The target was a nuclear transport factor 2 family protein from an unclassified Zoogloea.

Target sequence: MNDRELQQLRAEVADLAARRDIHQALNHYMRGQDRLLPETQRLAFHPDAWVDCGLFAGPAAAFIDFAQGFLAACDASQHLIGQVSITLDGRKAKGEVYFIAHHRITENGEKKDLFVAGRYHDEYEDRGQGWKIARRKEIVDWARTDAAADAFLKDQPALHLAARGELG

Starting minibinder sequence: SAREELRQLAKEQARLRKLVASGEIKDPAERERAYQRQPAIFKEIKQLAKENGLPLFPYIFDMFRFVFSN

In silico complex, binder last:
């Protein structure tokens, strides 16, 4: 293998590794939120990362405290990643990440499902320890609240129903 | 009343979020206190609603209204 071929291979591996690392950061964020694991969620971010989510603006550490507090008040949540578009530029990257987020909430004994769907406009950086989120802006595309309609699940003894927490 | 206190906390969060996002806080210690106040406000809202038998989520939705009312 000549030097040109080796350089081409190294560039291809670096591109693939960046995309893998970024997707892992996205998974850490979503799983950390849904399983109420703040240290897992923190793995998604550089220590000085900035987050703007409408209700909150500030450093990632304070955002995680805010978000974990909100999610712990929910009966359940599920944040699903959709289309991920990443543009790499050296040790920096930009991304657009589609998501749908479900939250089960209870108001006055009435169970409701709150859906928020949108996109993250992200900046990512590799600072020598892998790629992580440096900046995140949440764009809300749509939202809705419905009355819960899944009480029939309790009548299905063969189902493995979720509980809150890491392995629930 | 507890309902009025909850509304005032929701207003405080919306104002604080706007202030932080504006970048107007120049003193680093003041910025750090503002960052930490946001999750603290949310904890206070949760506790006050619980203590008074009030639903939590109407006041979370009020925070949205106050953020976007200007």

All structures here were computed rather than measured, so every effect on binding is a prediction.

## Variant 1: Phe57 to Tyr

Phe57, in helix 3 of the binder, lay against target Phe70, Ile105 and Glu107. Changing it to Tyr was predicted to destabilize the complex. The tyrosine left those partners and touched target Leu114 instead, suggesting that the added hydroxyl was poorly accommodated in the largely nonpolar site. The starting design remained the current lead.

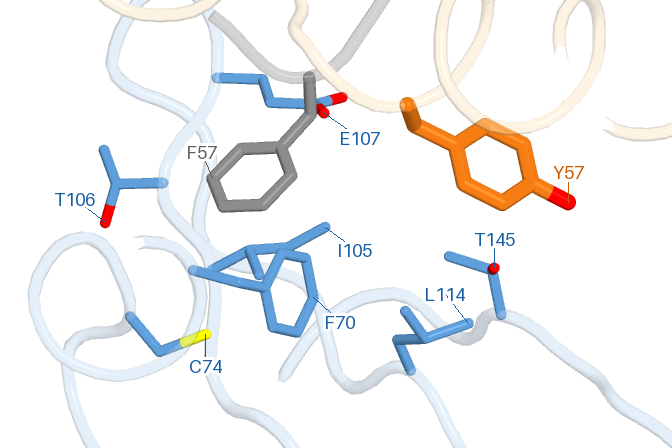
Binder Phe57 (gray) to Tyr (orange), with target residues in blue, including Phe70, Ile105, Glu107 and Leu114. Throughout, dashed lines are the polar contacts of just the one model drawn; some don't hold up in repeat predictions, and the text doesn't count them.

## Variant 2: Pro39 to Leu

In binder helix 2, Pro39 rested on target Asp65 and Phe66. With Leu there, the modelled interaction became much weaker. Leucine kept both contacts and also reached target Phe56 and Ala62. Touching more of the target did not help, possibly because a larger side chain crowded a place where the two helices approached closely.

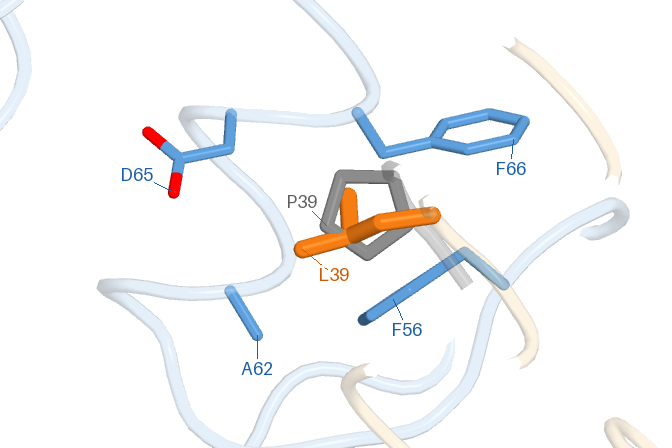
Binder Pro39 to Leu beside target Phe56, Ala62, Asp65 and Phe66.

## Variant 3: Phe57 to Lys

Lys replaced binder Phe57, the ring that met target Phe70, Ile105 and Glu107. This variant was predicted to bind far worse than the current lead. It could not be placed reliably on the target, so its contacts were uncertain. Burying a charge beside Phe70 and Ile105 would probably cost more than any pairing with Glu107 could repay.

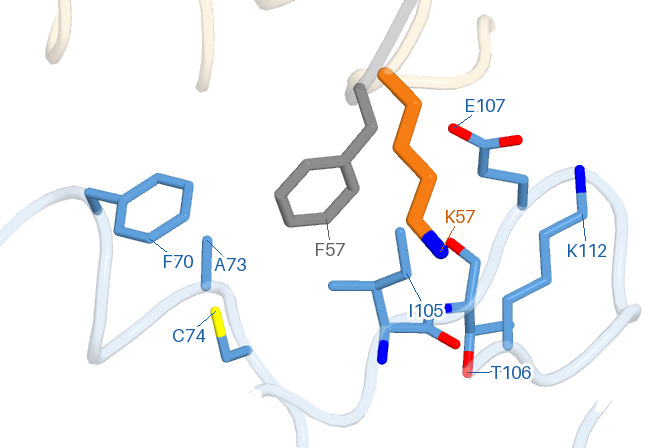
Binder Phe57 to Lys, overlaid on the earlier design's pose, near target residues including Phe70, Ile105 and Glu107.

## Variant 4: Arg17 to Leu

Arg17, in binder helix 1, formed a salt bridge with target Asp52, hydrogen-bonded to the backbone of Gly54 and lay along the stretch from Gly54 to Ala57. Substituting Leu was predicted to be very harmful, and no dependable binding arrangement emerged. Leucine is shorter and can make neither polar interaction, so the substitution likely removed an anchor on this target loop.

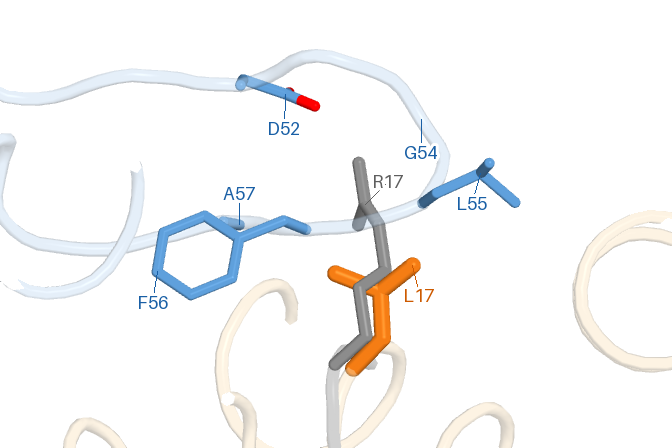
Binder Arg17 to Leu with target Asp52 and Gly54 through Ala57.

## Variant 5: Met63 to Asn

Met63, in binder helix 3, only grazed target Leu55. Replacing it with Asn was predicted to destabilize the complex greatly. Asn63 made no consistent target contact, and the binder shifted: its Pro39 traded target Asp65 for Phe56, while its Leu-free helix 2 face lost target Gly69, previously held by binder Phe42 and Lys46. Methionine may have supported the binder's own fold, a role poorly suited to polar, helix-disfavoring asparagine.

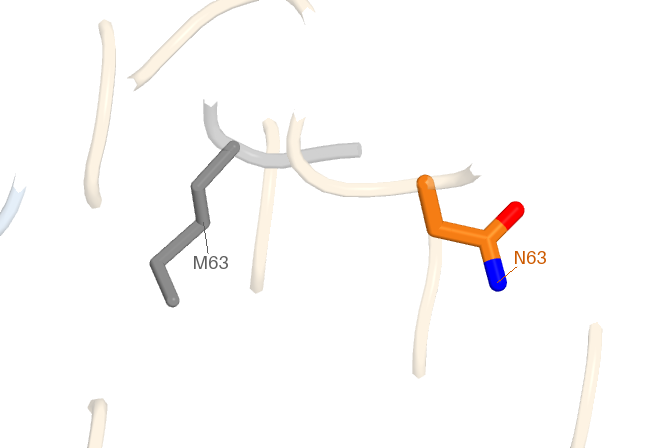
Binder Met63 to Asn, with the old binder overlaid on the new pose and no target residue near enough to draw.

## Variant 6: Arg17 to Tyr

Tyr took the place of binder Arg17, which paired with target Asp52 and hydrogen-bonded to the Gly54 backbone. The modelled interaction got stronger. Tyr17 gave up the salt bridge and the backbone bond, but it hydrogen-bonded to Asp52 and lay against that residue as well as Gly54 through Ala57. A rigid ring tipped with a hydroxyl plausibly covered the loop well while still satisfying the carboxylate. This variant became the current lead, and Tyr17 was carried forward.

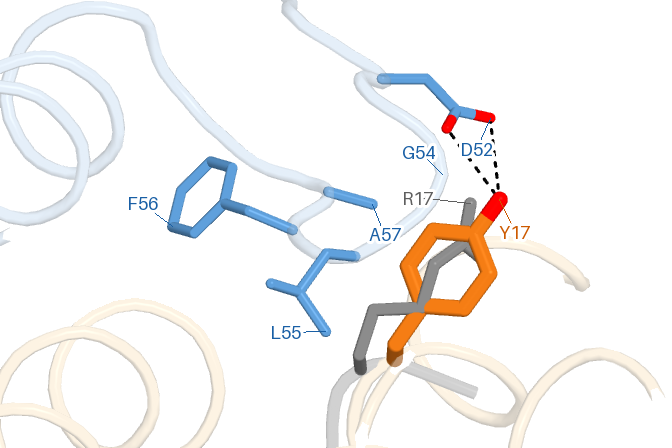
Binder Arg17 to Tyr alongside target Asp52, Gly54, Leu55, Phe56 and Ala57.

## Variant 7: Met63 to Leu

Binder Met63, with its marginal contact to target Leu55, was changed to Leu. The variant was predicted to bind worse than the current lead. Leu63 had no persistent partner on the target, and the contacts did not explain the result. Methionine's length and flexibility may have mattered within the binder itself.

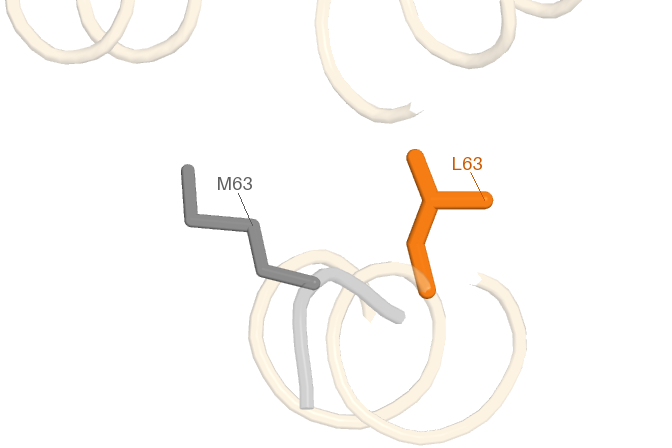
Binder Met63 to Leu, with the old binder superimposed on the new pose and no target residue within drawing range.

## Variant 8: Gln13 to Lys

Gln13, in binder helix 1, made a hydrogen bond to the backbone of target Leu55. Lys at this position was predicted to be harmful. It retained a bond to that backbone and added contact with target Phe66, so no lost interaction accounted for the outcome. One possible cost was partly burying a charge among nonpolar residues.

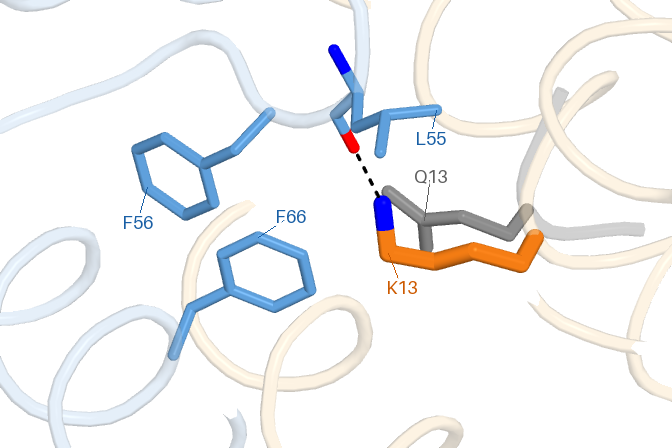
Binder Gln13 to Lys near target Leu55, Phe56 and Phe66.

## Variant 9: Phe57 to Gln

In the current lead, binder Phe57 touched target Phe70, Ala73, Cys74, Ile105 and Glu107. Exchanging it for Gln made the modelled interaction far weaker. Glutamine reached only Ile105, and binder Pro39 also lost target Asp65. As with lysine, a polar side chain seemed a poor match for this mostly hydrophobic patch.

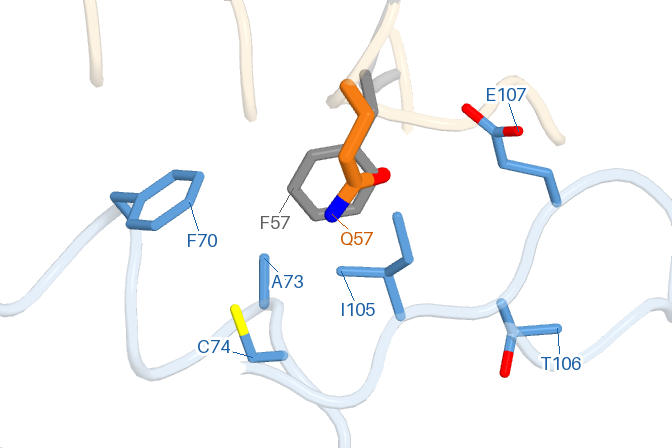
Binder Phe57 to Gln among target residues including Phe70, Ala73, Cys74 and Ile105.

## Variant 10: Pro55 to Asn

Pro55, in the binder loop before helix 3, brushed target Asn108. The substitution to Asn was predicted to be harmless, with no clear benefit. Asn55 hydrogen-bonded to the backbone of target Thr106 and touched Glu107. The new bond may have merely replaced bonds to water, or offset the loss of proline's rigidity. The current lead kept Pro55.

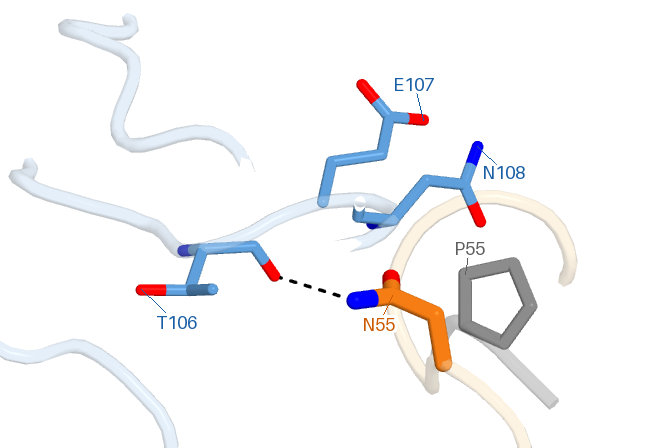
Binder Pro55 to Asn next to target Thr106, Glu107 and Asn108.

## Variant 11: Gln13 to Met

Met replaced binder Gln13, whose amide bonded to the target Leu55 backbone. The substitution was predicted to destabilize the complex severely. Met13 touched target Phe66 but made no hydrogen bond. Elsewhere, binder Pro39 lost target Asp65 and Phe66, and binder Lys46 lost its bond to the target Gly69 backbone. Lysine at position 13 had kept the Leu55 bond and cost less, which suggested that this bond helped seat the binder.

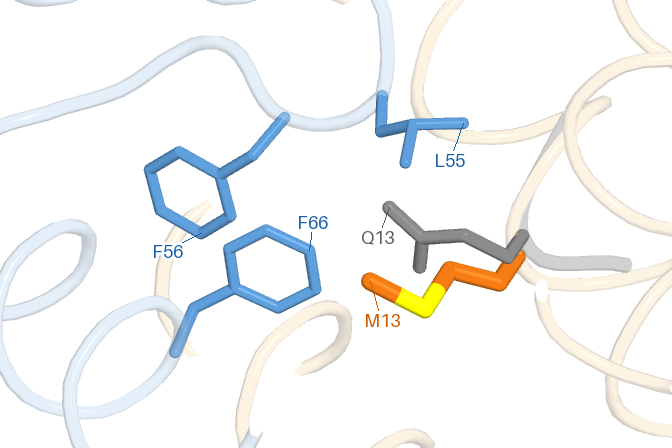
Binder Gln13 to Met with target Leu55, Phe56 and Phe66.

## Variant 12: Leu56 to Ala

Leu56, at the start of binder helix 3, made only glancing contact with target Ala73. Shortened to Ala, it gave a variant predicted to bind much worse. The Ala56 backbone formed a hydrogen bond to target Glu107, and the contacts offered no explanation for so large a loss. Leucine might have helped hold helix 3 against the rest of the binder.

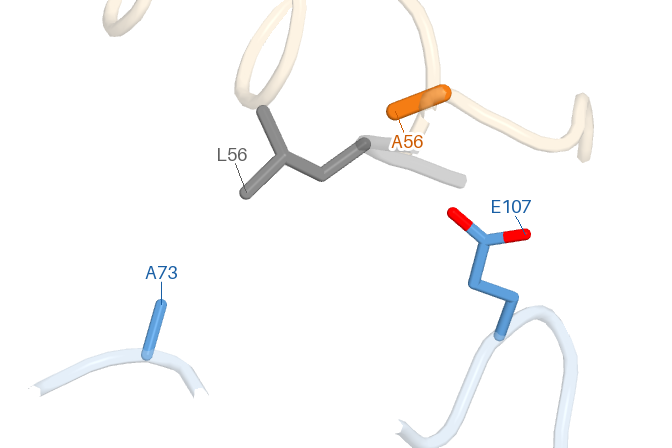
Binder Leu56 to Ala near target Ala73 and Glu107.

## Variant 13: Tyr35 to Val

Tyr35, in binder helix 2, covered target Trp50, Gly58 and Pro59. The modelled interaction weakened sharply when it became Val. Only the Pro59 contact survived, and binder Pro39 came away from target Asp65 and Phe66. Valine was probably too short to span the surface under the ring, and its branching near the backbone is also less favorable in a helix.

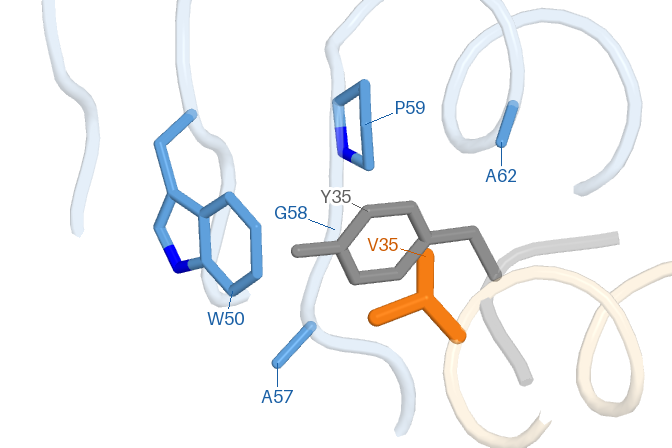
Binder Tyr35 to Val with target residues including Trp50, Gly58 and Pro59.

## Variant 14: Tyr17 to Glu

Binder Tyr17 hydrogen-bonded to target Asp52 and lay along Gly54 through Ala57. Glu in its place was predicted to be highly harmful. Its carboxylate sat close to that of Asp52, making charge repulsion the likely cause, and the Leu55 contact disappeared. Other contacts rearranged: the backbones of binder Gly53 and Leu56 gained bonds to target Asn108 and Glu107, while the losses included binder Phe42 with target Gly69 and binder Phe57 with target Ile105.

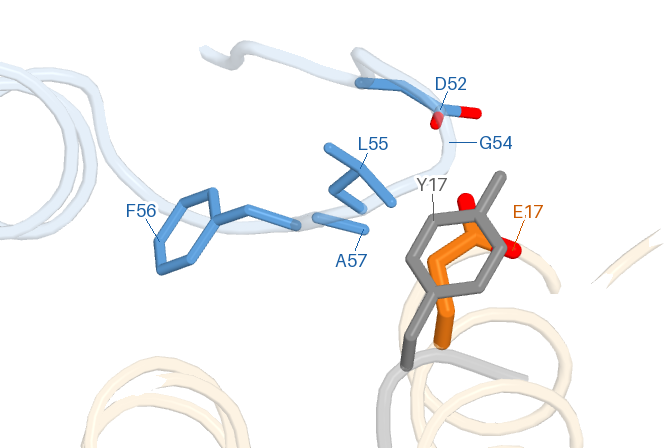
Binder Tyr17 to Glu beside target Asp52 and Gly54 through Ala57.

## Variant 15: Gln38 to Met

Gln38, in binder helix 2, leaned on target Phe56 and hydrogen-bonded to the backbone of Ala57. With Met there, the binder was predicted to bind far worse. Methionine kept the Phe56 contact, and binder Pro39 now reached that ring too, but the hydrogen bond was gone. A target backbone group left covered without a polar partner could account for the penalty.

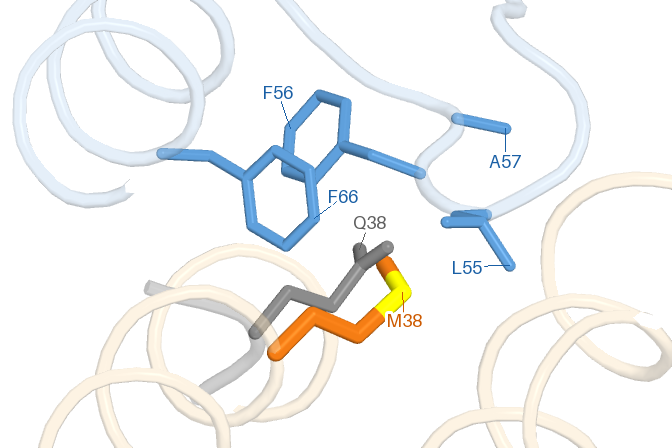
Binder Gln38 to Met near target Leu55, Phe56, Ala57 and Phe66.

## Variant 16: Phe42 to Leu

Phe42, in binder helix 2, sat against Phe66, Gly69 and Phe70 of a target helix. Substituting Leu was predicted to stabilize the complex. Leucine touched the same residues, so a change of partners did not explain the gain. The smaller aliphatic side chain perhaps fitted more comfortably beside the two target rings. This variant, carrying Tyr17 and Leu42, became the current lead.

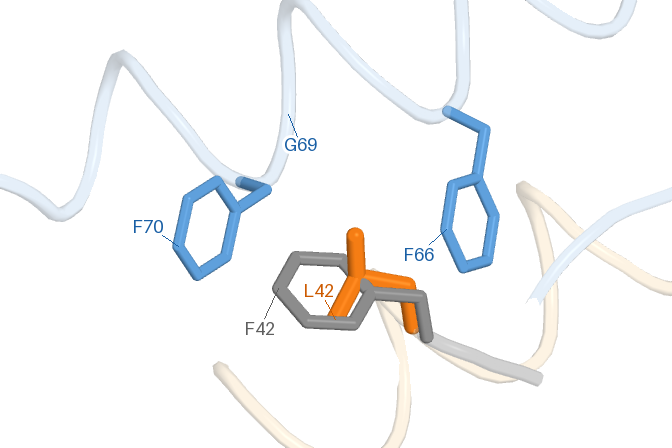
Binder Phe42 to Leu against target Phe66, Gly69 and Phe70.

## Variant 17: Gln38 to Met with Leu42

Binder Gln38 still touched target Phe56 and bonded to the Ala57 backbone when Met was tried again, now alongside Leu42. The modelled interaction again became much weaker. Met38 held on to Phe56 without the hydrogen bond, and binder Phe57 lost target Ala73 and Cys74. The same result in both backgrounds supported a need for the polar amide.

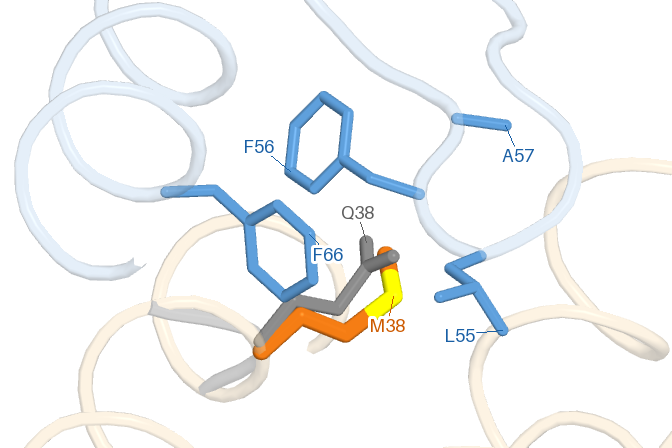
Binder Gln38 to Met with target Leu55, Phe56, Ala57 and Phe66.

## Variant 18: Phe57 to Met

Binder Phe57, in contact with target Phe70, Ala73, Cys74, Ile105 and Glu107, was changed to Met. The variant was predicted to bind about as well as the current lead. Methionine kept Phe70, Ile105 and Glu107 but not Ala73 or Cys74, and binder Phe61 lost target Leu114. Nonpolar bulk reaching Phe70 and Ile105 therefore appeared to matter more than aromaticity. Phe57 was retained.

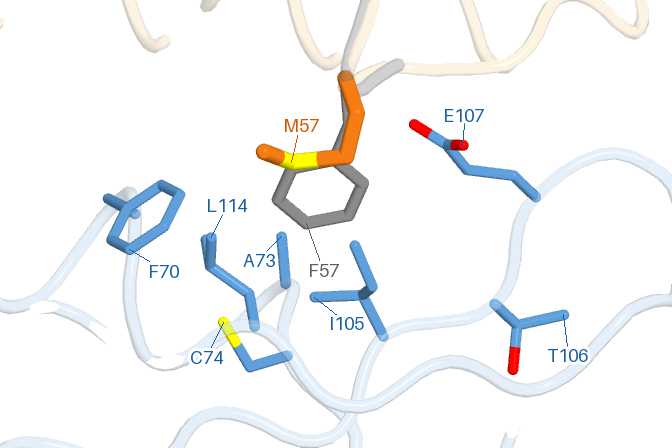
Binder Phe57 to Met among target residues including Phe70, Ala73, Cys74, Ile105 and Glu107.

## Variant 19: Leu42 to His

His replaced binder Leu42, which rested on target Phe66, Gly69 and Phe70. This was predicted to destabilize the complex substantially, and the substitution was not kept. Histidine touched both rings but lost Gly69, while binder Phe57 lost target Ala73 and Cys74. Since the larger phenylalanine had been accommodated here, polarity seemed a likelier problem than size alone.

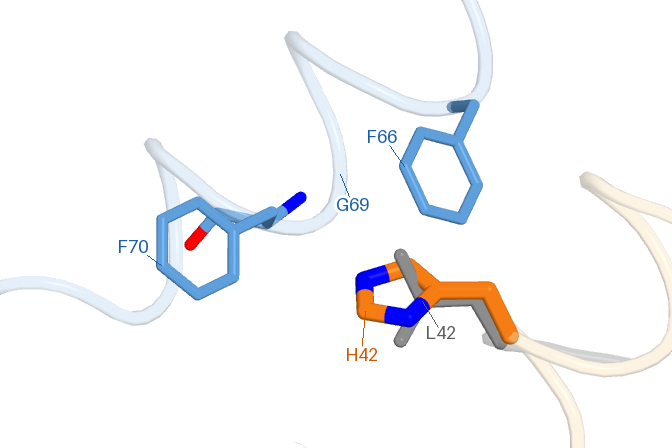
Binder Leu42 to His beside target Phe66, Gly69 and Phe70.

## Final design and what the predictions favored

The best design overall was variant 16, which combined Arg17 to Tyr with Phe42 to Leu. It was predicted to bind far better than the starting design, and its interface was modelled with confidence.

Final sequence: SAREELRQLAKEQARLYKLVASGEIKDPAERERAYQRQPAILKEIKQLAKENGLPLFPYIFDMFRFVFSN

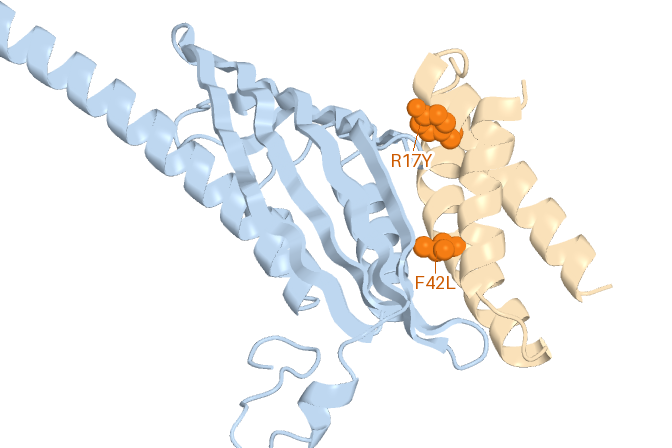
The whole final complex, with the target in pale blue, the binder in pale orange and the substituted Tyr17 and Leu42 side chains as orange spheres.

Along target Asp52 to Ala57, the predictions favored neutral side chains able to form hydrogen bonds: binder Tyr17 for Asp52, and binder Gln13 and Gln38 for the backbones of Leu55 and Ala57. Nonpolar replacements at all three positions were predicted to be very harmful, as was a negative charge facing Asp52.

Elsewhere, the predictions favored hydrophobic surfaces of suitable size. Binder Tyr35 supplied a broad ring over target Trp50 and Pro59, compact Pro39 suited target Asp65 and Phe66, and Leu42 fitted against target Phe66 and Phe70. At binder position 57, either Phe or Met served against target Phe70 and Ile105. The substitutions to avoid were polar or charged groups at 42 and 57, added bulk at 39 and a short side chain at 35. Binder position 55 tolerated Asn, but the predictions favored keeping Leu56 and Met63, even though both made little contact with the target.